Mutating an antibody Fv against a carrot protein domain

The surface this antibody covers is largely helical and rich in lysine, with nonpolar patches and neighboring loops. It belongs to the Glabrous enhancer-binding protein-like DBD domain-containing protein of carrot (Daucus carota subsp. sativus). All structures and binding effects here are predicted by computer, not measured in a laboratory.

Target: MEVMKSAPIITKVFTQKDEIKLLKSMIRYKSEKSRDATSDLADFTDFVKPLSFPASKTQVGGKIQRLRTKFRNNFKREKHGKKPIGYFNKHQCQLYGLSKKIWATLVQVDSDDEEGVGNDN

Starting design: VH: QVQLQQPGAELVMPGASVKLSCKASGYILDLDDIHWVKQRPGEGLEWIGEIFPLIGTTNDNQKFKGKATLTVDKSSSTAYMQLSSLTSEDSAVYYCAREDDKNPKIDGMDYWGQGTSVTVSS VL: DIQMTQSPSSLSASLGGKVTITCKASQDVYIYFAWYQHKPGKGPRLLIHYAKYLAPGIPSRFSGSGSGRDYSFSISNLEPVDIATYYCLQNGDDDTFGAGTKLELK

Folding the sequences together gives this model.
Amino acid sequence: MEVMKSAPIITKVFTQKDEIKLLKSMIRYKSEKSRDATSDLADFTDFVKPLSFPASKTQVGGKIQRLRTKFRNNFKREKHGKKPIGYFNKHQCQLYGLSKKIWATLVQVDSDDEEGVGNDN
Amino acid sequence: QVQLQQPGAELVMPGASVKLSCKASGYILDLDDIHWVKQRPGEGLEWIGEIFPLIGTTNDNQKFKGKATLTVDKSSSTAYMQLSSLTSEDSAVYYCAREDDKNPKIDGMDYWGQGTSVTVSS
Amino acid sequence: DIQMTQSPSSLSASLGGKVTITCKASQDVYIYFAWYQHKPGKGPRLLIHYAKYLAPGIPSRFSGSGSGRDYSFSISNLEPVDIATYYCLQNGDDDTFGAGTKLELK
Repeated sequence: MEVMKSAPIITKVFTQKDEIKLLKSMIRYKSEKSRDATSDLADFTDFVKPLSFPASKTQVGGKIQRLRTKFRNNFKREKHGKKPIGYFNKHQCQLYGLSKKIWATLVQVDSDDEEGVGNDN
Repeated sequence: QVQLQQPGAELVMPGASVKLSCKASGYILDLDDIHWVKQRPGEGLEWIGEIFPLIGTTNDNQKFKGKATLTVDKSSSTAYMQLSSLTSEDSAVYYCAREDDKNPKIDGMDYWGQGTSVTVSS
Repeated sequence: DIQMTQSPSSLSASLGGKVTITCKASQDVYIYFAWYQHKPGKGPRLLIHYAKYLAPGIPSRFSGSGSGRDYSFSISNLEPVDIATYYCLQNGDDDTFGAGTKLELK
């Protein structure tokens, strides 16, 4: 409208408590609805409210995707004998533990990404 | 109705340790957080910390680092707080409390134990 | 650590009256704010959570408002059962209680 928000990403962001609530709610949503939160993101967005700000369905979906990506990277690190990034941070440990409950079975399907055979040698 | 059962009183010697119990008279679900709160005579409520039983992590008030240790035994539905190196400043009522696991839209300690009165004798 | 400044420390009011208690947090705690009632010999009772929503079973004569750092709690139509100590709590970054407000009836 007035000034483009070119520099600061000072728009609303999920707090640490929002992130924990989001993941806990995904676990409960599956238990109560017998389906994943992402199968009906609009319903899940209403299910998880309130958060620290009035998050849209798009914002919730994007945050879920970023948390899943962080988990997959850490899970692959752990499978290769490395520690998850942030393993000594209590918040990051809680995120990883909750994420494991949600996604661990989904990332065990394909080993091709782990071999490094495609790195042009 | 879910209730949190705590012993009424504990009399302990200075320098000793005590392990306070908080038994759910039902089932502690994995998604419940269990909180511990201190109140000295004539003083207000003070948050000690919480434990998340699903993954076993704790969130502790830094003031109680080294003093209080939170654990859970899920098989007996009992949360514990061990207080170490007791002094007269540890004489207080200690409450356990639960965040409701049945309604994710509630944010707070909605079920409380009656408290355990710990007296550290001279 | 987030510090909480609760005011007043005590107050006295008449049956049927209204009282207001305030808390100020040292940082933004957004909606993660609650109010508790505590009577001697019993565990505390959750009255208000998410700054303004009544907990289940709490009468509508209790209310809460606020955001950011400044929060208010009111009791209308005071009854004898409302004699208690009231605490605010921020729960956005760990938990911090206010110092409490002791309510007495005249």

Numbering is sequential along each chain. Antibody residues are marked heavy or light, and all others are the target's. Each variant is built from, and compared with, the incumbent, the best design so far.

1. What happens with isoleucine in place of heavy Leu54, aspartate in place of heavy Asn103 and threonine in place of light Tyr53? The variant ranks higher and becomes the incumbent. In CDR-H2, heavy Ile54 keeps the leucine's contact with Lys101 and adds Ile27, a suitably nonpolar partner. The other two positions stay off the target, though they may share the credit.

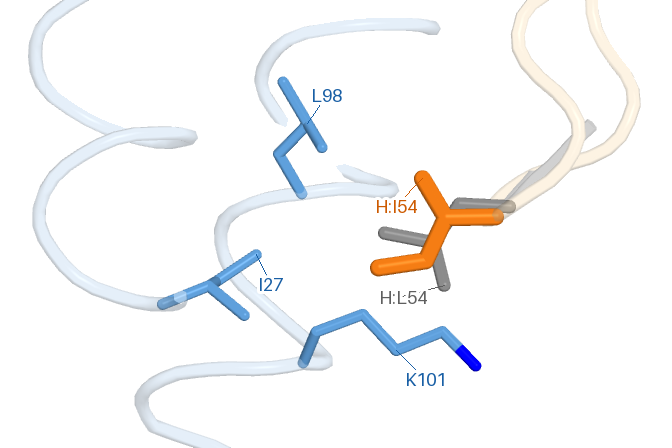
Isoleucine in place of heavy Leu54 near Ile27, Leu98 and Lys101, with the old side chain gray, the new one orange and target residues blue. Each close-up shows one of several predicted models, with close polar atoms joined by dashes; the text counts only contacts that most of the models share.

2. What about aspartate in place of heavy Pro104, alanine in place of heavy Lys105 and aspartate in place of light Gly92? The ranking is essentially unchanged, and the incumbent stays. In CDR-H3, the proline's packing against Arg28 and Phe47 fades to a graze, and the lysine's hydrogen bonds to the target backbone disappear. Light position 92 remains marginal, while light Tyr32 gains a bond to the Ser52 backbone. The lost contacts seem dispensable or offset.

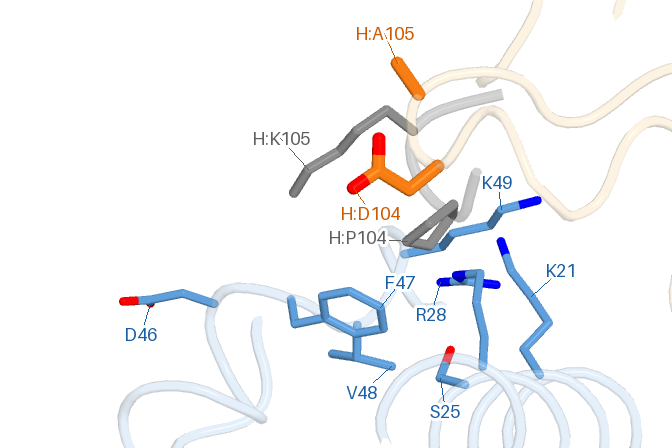
Aspartate in place of heavy Pro104 and alanine in place of heavy Lys105, near Arg28, Asp46, Phe47 and Lys49.

3. How does the design fare with leucine in place of light Ala55 and glycine in place of light Asp93? It comes out ahead in the prediction, and both mutations are kept. Neither position holds a lasting contact before or after. Light Tyr32 gains Leu51 as a neighbor and heavy Asp101 loses its backbone bond to Arg28, but the contacts offer no clear explanation.

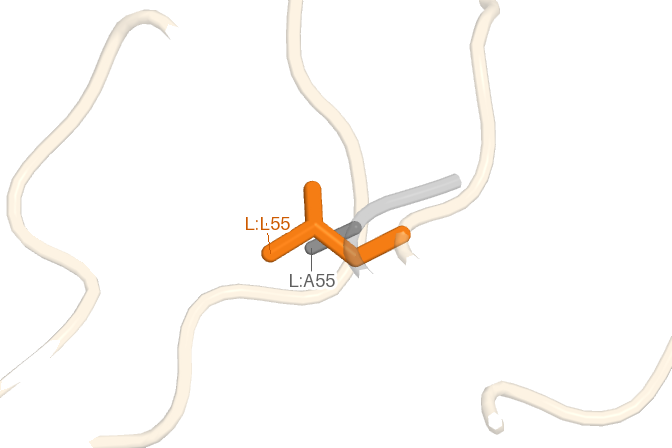
Leucine in place of light Ala55, with no target residue close enough to draw.

4. What follows from alanine in place of heavy Leu31, glutamate in place of light Tyr30 and serine in place of light Tyr32? The variant ranks far lower, and its placement on the target is uncertain. In the incumbent, heavy Leu31 lies against Lys24, Ile27 and Arg28, light Tyr30 against Thr15 and Ser52, and light Tyr32 against Lys17, Leu51 and Ser52 while hydrogen-bonding to Asp18. Shrinking side chains in both CDR1 loops probably removes too much packing.

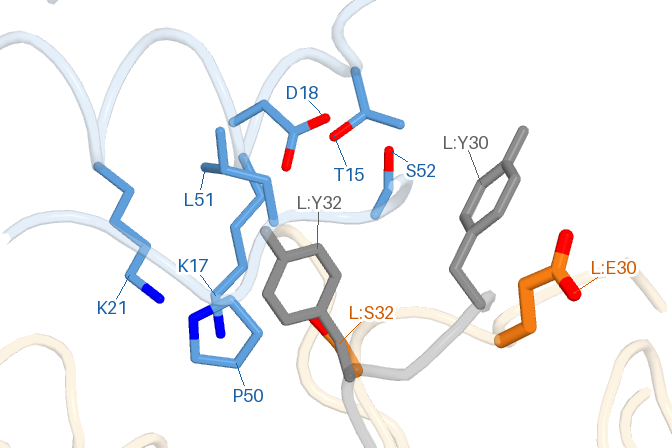
Serine in place of light Tyr32 and glutamate in place of light Tyr30, laid onto the earlier pose near Thr15, Lys17, Asp18 and Ser52.

5. What comes of asparagine in place of light Tyr32 and alanine in place of light Tyr50? The pair is predicted to impair binding severely. The asparagine hydrogen-bonds to Lys21 but loses the tyrosine's packing and its bond to Asp18. In CDR-L2, the alanine still meets Pro50 but cannot make light Tyr50's bond to Lys21. New heavy-chain bonds to Lys49 and Arg28 apparently fail to compensate.

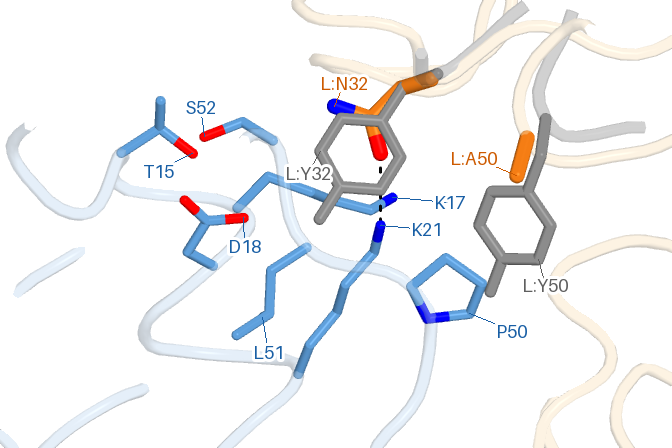
Asparagine in place of light Tyr32 and alanine in place of light Tyr50, near Asp18, Lys21 and Pro50.

6. Where does glutamate in place of heavy Asp100, with tyrosine in place of heavy Lys105, leave the design? It ranks lower. Heavy position 100 stays out of contact. The lysine bonds to the backbone of Asp46, Phe47 and Lys49; the tyrosine keeps only the Phe47 bond and leans against Phe47 and Lys49. Since alanine was tolerated here in variant 2, the ring's bulk or the glutamate is a likelier cause than the missing bonds.

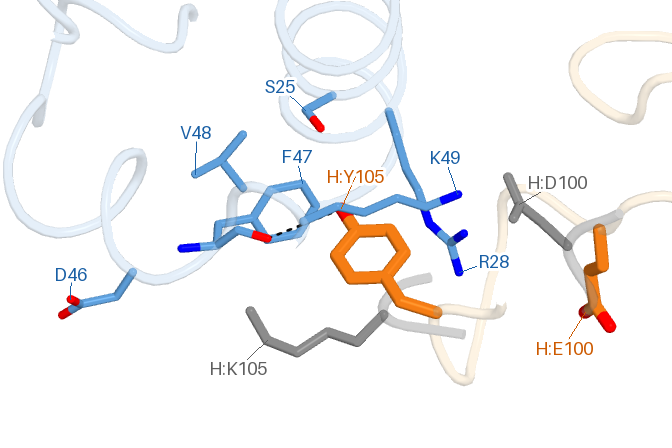
Tyrosine in place of heavy Lys105 and glutamate in place of heavy Asp100, near Asp46, Phe47 and Lys49.

7. What is the effect of aspartate in place of heavy Ile54, glutamine in place of heavy Asp107 and leucine in place of light Tyr50? The variant falls far behind in the prediction, with no reliable binding arrangement. It puts a charge where the isoleucine meets Ile27, removes the charge that pairs with Lys17, and drops the hydroxyl that bonds to Lys21. Their separate costs are unknown.

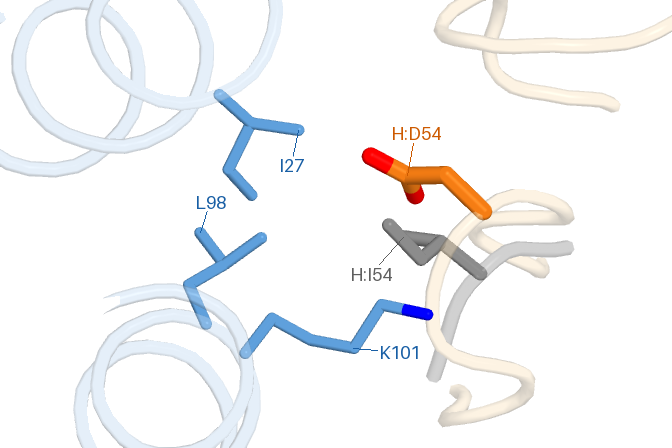
Aspartate in place of heavy Ile54, near Ile27, Leu98 and Lys101.

8. How do leucine in place of heavy Phe52 and serine in place of heavy Lys102 perform? They are predicted to improve binding and pass into the incumbent. The phenylalanine contacts Ile20, Lys24 and Gln94, whereas the smaller leucine contacts Lys24 and Leu98. The serine only brushes Arg28 and Glu32, but adjacent heavy Asp101 gains a salt bridge and backbone bond to Arg28. Removing a positive charge near that arginine may help, despite lost hydrogen bonds to Lys90 and Gln94.

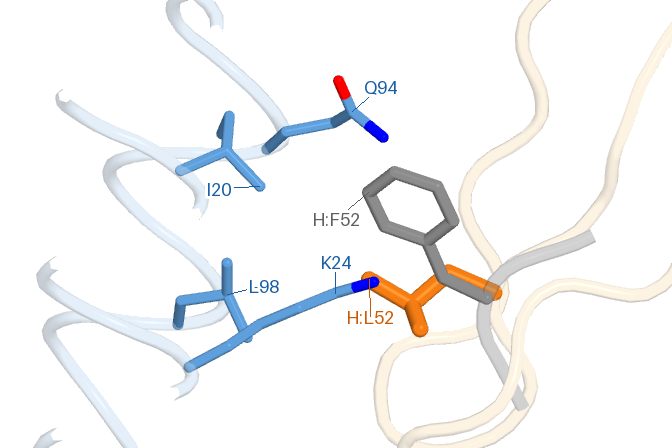
Leucine in place of heavy Phe52, near Ile20, Lys24, Gln94 and Leu98.

9. What results from leucine in place of heavy Asp33, proline in place of heavy Ile54 and phenylalanine in place of light Tyr32? The variant ranks much lower, and the model cannot place it with confidence. Leucine cannot form the aspartate's salt bridge to Lys24, and phenylalanine lacks the hydroxyl for bonding to Asp18. Proline may also distort CDR-H2 beside Lys101. Any of these could be responsible.

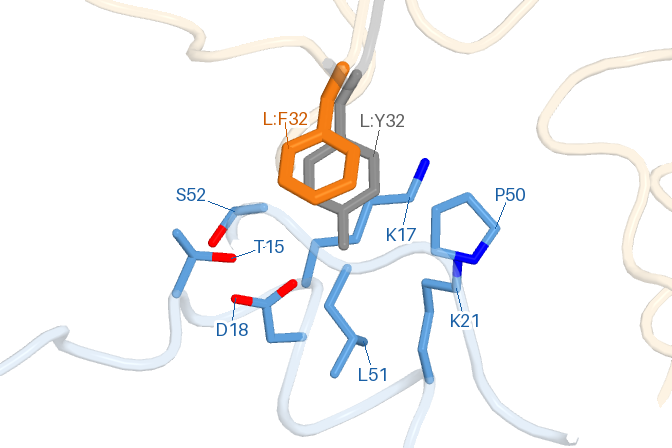
Phenylalanine in place of light Tyr32, laid onto the earlier pose near Lys17, Asp18 and Ser52.

10. What about isoleucine in place of heavy Leu52, phenylalanine in place of light Tyr30 and glutamate in place of light Tyr50? Predicted binding is greatly impaired. The antibody sits differently: heavy Ile52 only skims Lys24 and Leu98, which the leucine rests against, and both light positions lose their contacts. Glutamate might seem a natural partner for Lys21, yet no salt bridge appears.

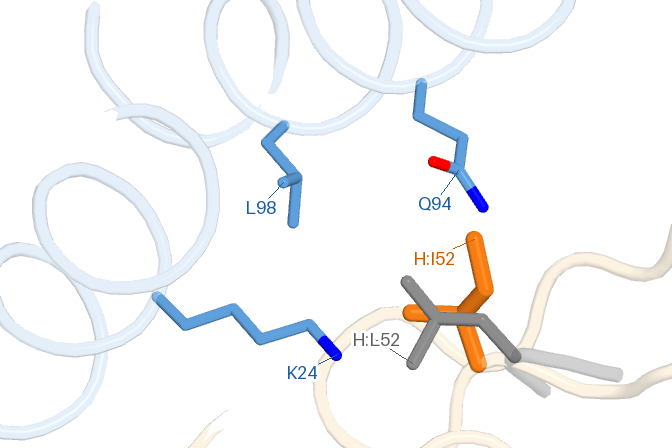
Isoleucine in place of heavy Leu52, near Lys24, Gln94 and Leu98.

11. What happens with leucine in place of heavy Ile54, asparagine in place of heavy Asp103 and glycine in place of light Tyr30? The prediction is about level, so the incumbent stands. Both heavy mutations restore starting residues, with leucine touching Lys101 as the isoleucine does and asparagine remaining off the target. Glycine gives up the contacts with Thr15 and Ser52, suggesting that this tyrosine is not essential.

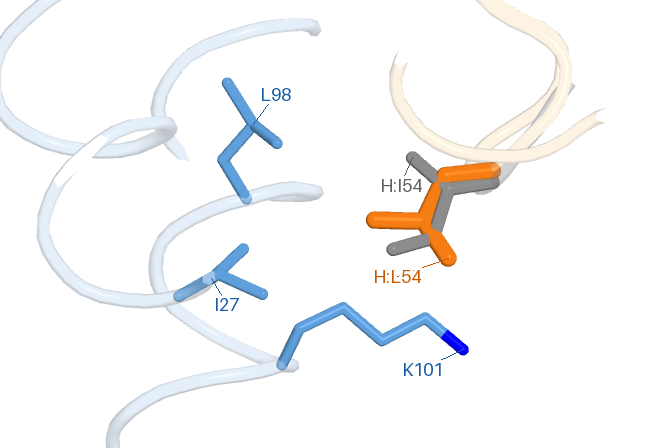
Leucine in place of heavy Ile54, near Ile27, Leu98 and Lys101.

12. How does a variant do with serine in place of each of heavy Leu29, heavy Thr57 and heavy Asp107? It ranks higher and takes over as the incumbent. Heavy Ser57 hydrogen-bonds to Gln94, which the threonine merely rests against, a plausible source of the gain. Heavy position 29 remains out of contact. Heavy Ser107 gives up the salt bridge to Lys17, so that bridge appears optional.

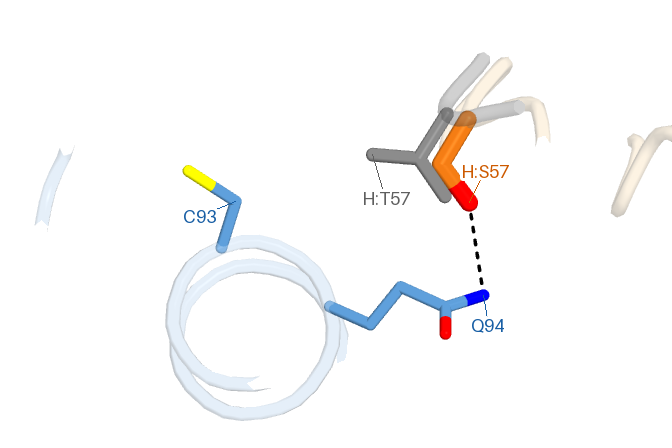
Serine in place of heavy Thr57, near Cys93 and Gln94.

13. What does glycine in place of heavy Asp101 do alongside aspartate in place of heavy Ser107? The ranking hardly moves, and neither is kept. Glycine loses salt bridges to Lys24 and Arg28 but retains the backbone bond to Arg28. The Lys17 bridge returns, and heavy Pro104 and heavy Lys105 gain contacts, so gains and losses may cancel.

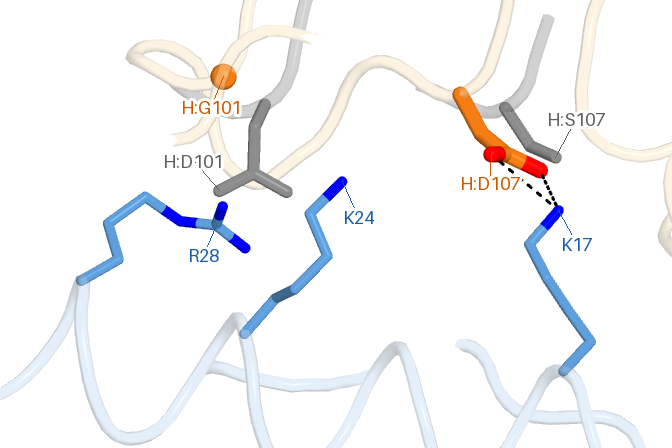
Glycine in place of heavy Asp101 and aspartate in place of heavy Ser107, near Lys17, Lys24 and Arg28.

14. And glycine in place of heavy Asp101 with glutamate in place of heavy Asp110? This variant also ranks about even, leaving the incumbent as it is. The glycine now loses the backbone bond as well as both bridges, while heavy position 110 stays off the target. Nearby residues add packing against Arg28 and Phe47. Even without the Lys17 bridge, heavy Asp101 seems replaceable.

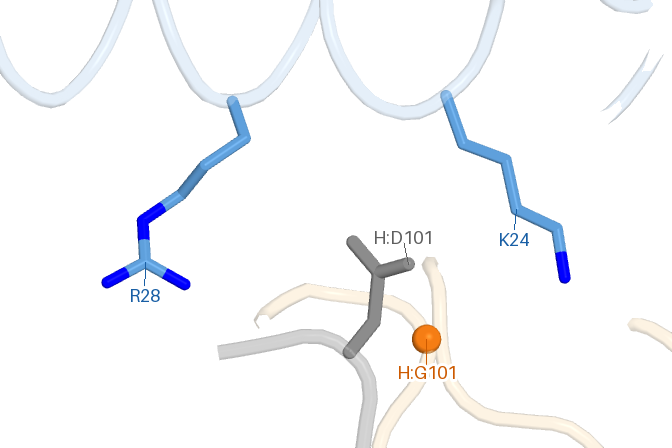
Glycine in place of heavy Asp101, near Lys24 and Arg28.

15. What comes of arginine in place of both light Tyr32 and light Tyr50? The design comes out far behind in the prediction. Light Arg32 forms a salt bridge to Asp18 but loses Ser52, and light Arg50 keeps Pro50 but loses the bond to Lys21. Light Ile31 also lets go of Pro50, Leu51 and Ser52. Flexible, positive side chains probably make poor substitutes for rings beside Lys17 and Lys21.

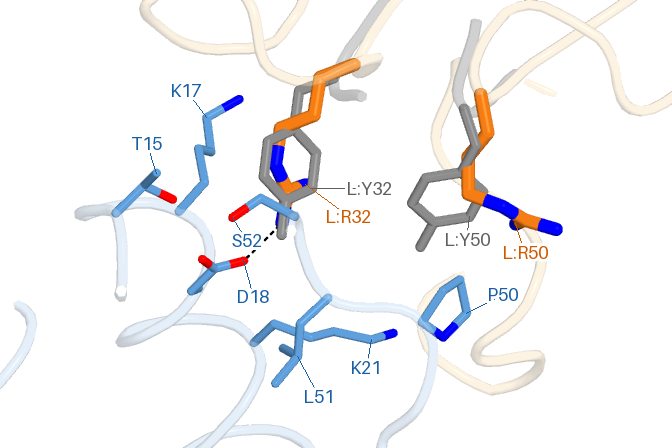
Arginine in place of light Tyr32 and light Tyr50, near Lys17, Asp18, Lys21 and Pro50.

16. What is the outcome with aspartate in place of heavy Ser102, leucine in place of light Tyr30 and tryptophan in place of light Asn91? The variant ranks lower. The aspartate gains a salt bridge to Arg28, the leucine loosens the contacts with Thr15 and Ser52, and the tryptophan keeps the backbone bond to Lys17. Light Ile31 loses Pro50. Tryptophan's bulk could be unsettling the light chain, but the contacts leave the cause open.

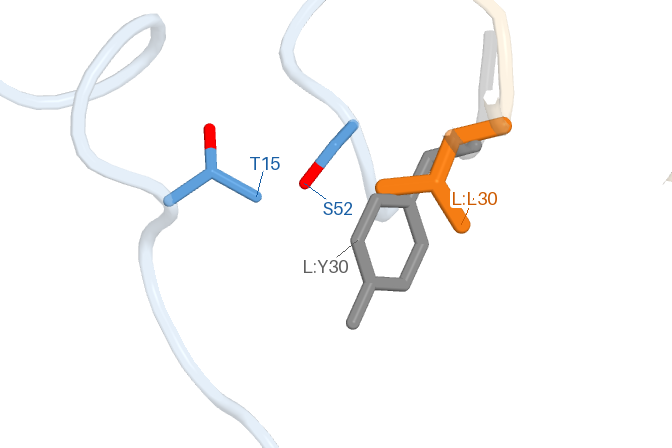
Leucine in place of light Tyr30, near Thr15 and Ser52.

17. What follows from phenylalanine in place of heavy Ile55 and leucine in place of light Ile31? They are predicted to impair binding sharply. The phenylalanine keeps Gln94 and Gly97 but loses Leu98 and Lys101, and heavy Ser57 loses its bond to Gln94. The leucine no longer holds Pro50, Leu51 or Ser52. Both replacements are hydrophobic, so shape is the likely problem at one or both sites.

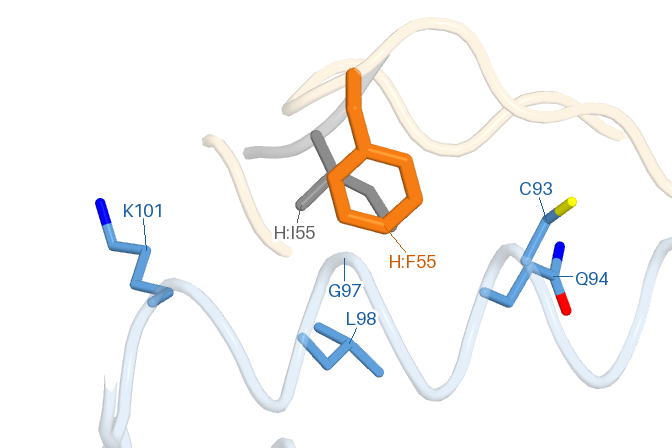
Phenylalanine in place of heavy Ile55, near Gln94, Gly97, Leu98 and Lys101.

The best design overall is variant 12, which also carries the mutations of variants 1, 3 and 8. It ranks far higher than the starting design, and its interface is predicted with confidence.

Final design: VH: QVQLQQPGAELVMPGASVKLSCKASGYISDLDDIHWVKQRPGEGLEWIGEILPIIGSTNDNQKFKGKATLTVDKSSSTAYMQLSSLTSEDSAVYYCAREDDSDPKISGMDYWGQGTSVTVSS VL: DIQMTQSPSSLSASLGGKVTITCKASQDVYIYFAWYQHKPGKGPRLLIHYAKTLLPGIPSRFSGSGSGRDYSFSISNLEPVDIATYYCLQNGGDDTFGAGTKLELK

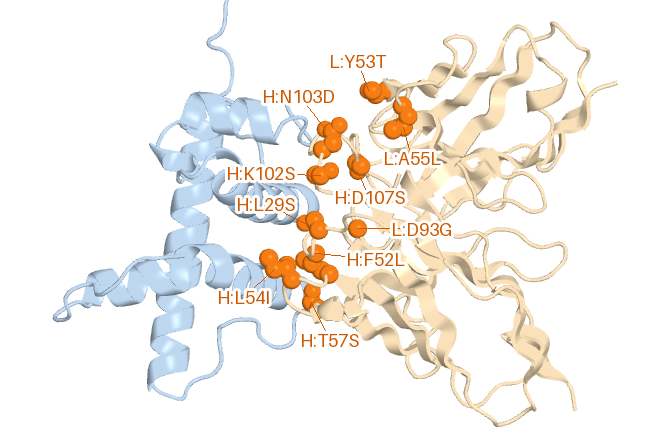
The whole final complex, target pale blue and antibody pale orange, with side chains that differ from the start as orange spheres.

The predictions favor aliphatic side chains against the target's helices: heavy Leu31 at Lys24, Ile27 and Arg28, heavy Leu52 at Leu98, isoleucine or leucine at heavy position 54 by Lys101, and heavy Ile55 across Gln94, Gly97, Leu98 and Lys101. Heavy Asp33 pairs with Lys24, and heavy Ser57 offers Gln94 a hydrogen bond. On the light chain, they favor Ile31 against the target's Pro50–Ser52 loop and tyrosines at positions 32 and 50, whose rings pack while their hydroxyls reach Asp18 and Lys21. Every variant replacing either tyrosine ranks far lower, though no mutation is tested alone.

Light position 30 and several CDR-H3 contacts look more forgiving, and extra salt bridges do not reliably improve the ranking. The predictions argue against losing those two tyrosines, and more tentatively against a charge or proline at heavy position 54, rings at heavy positions 55 and 105, and reshaping light Ile31.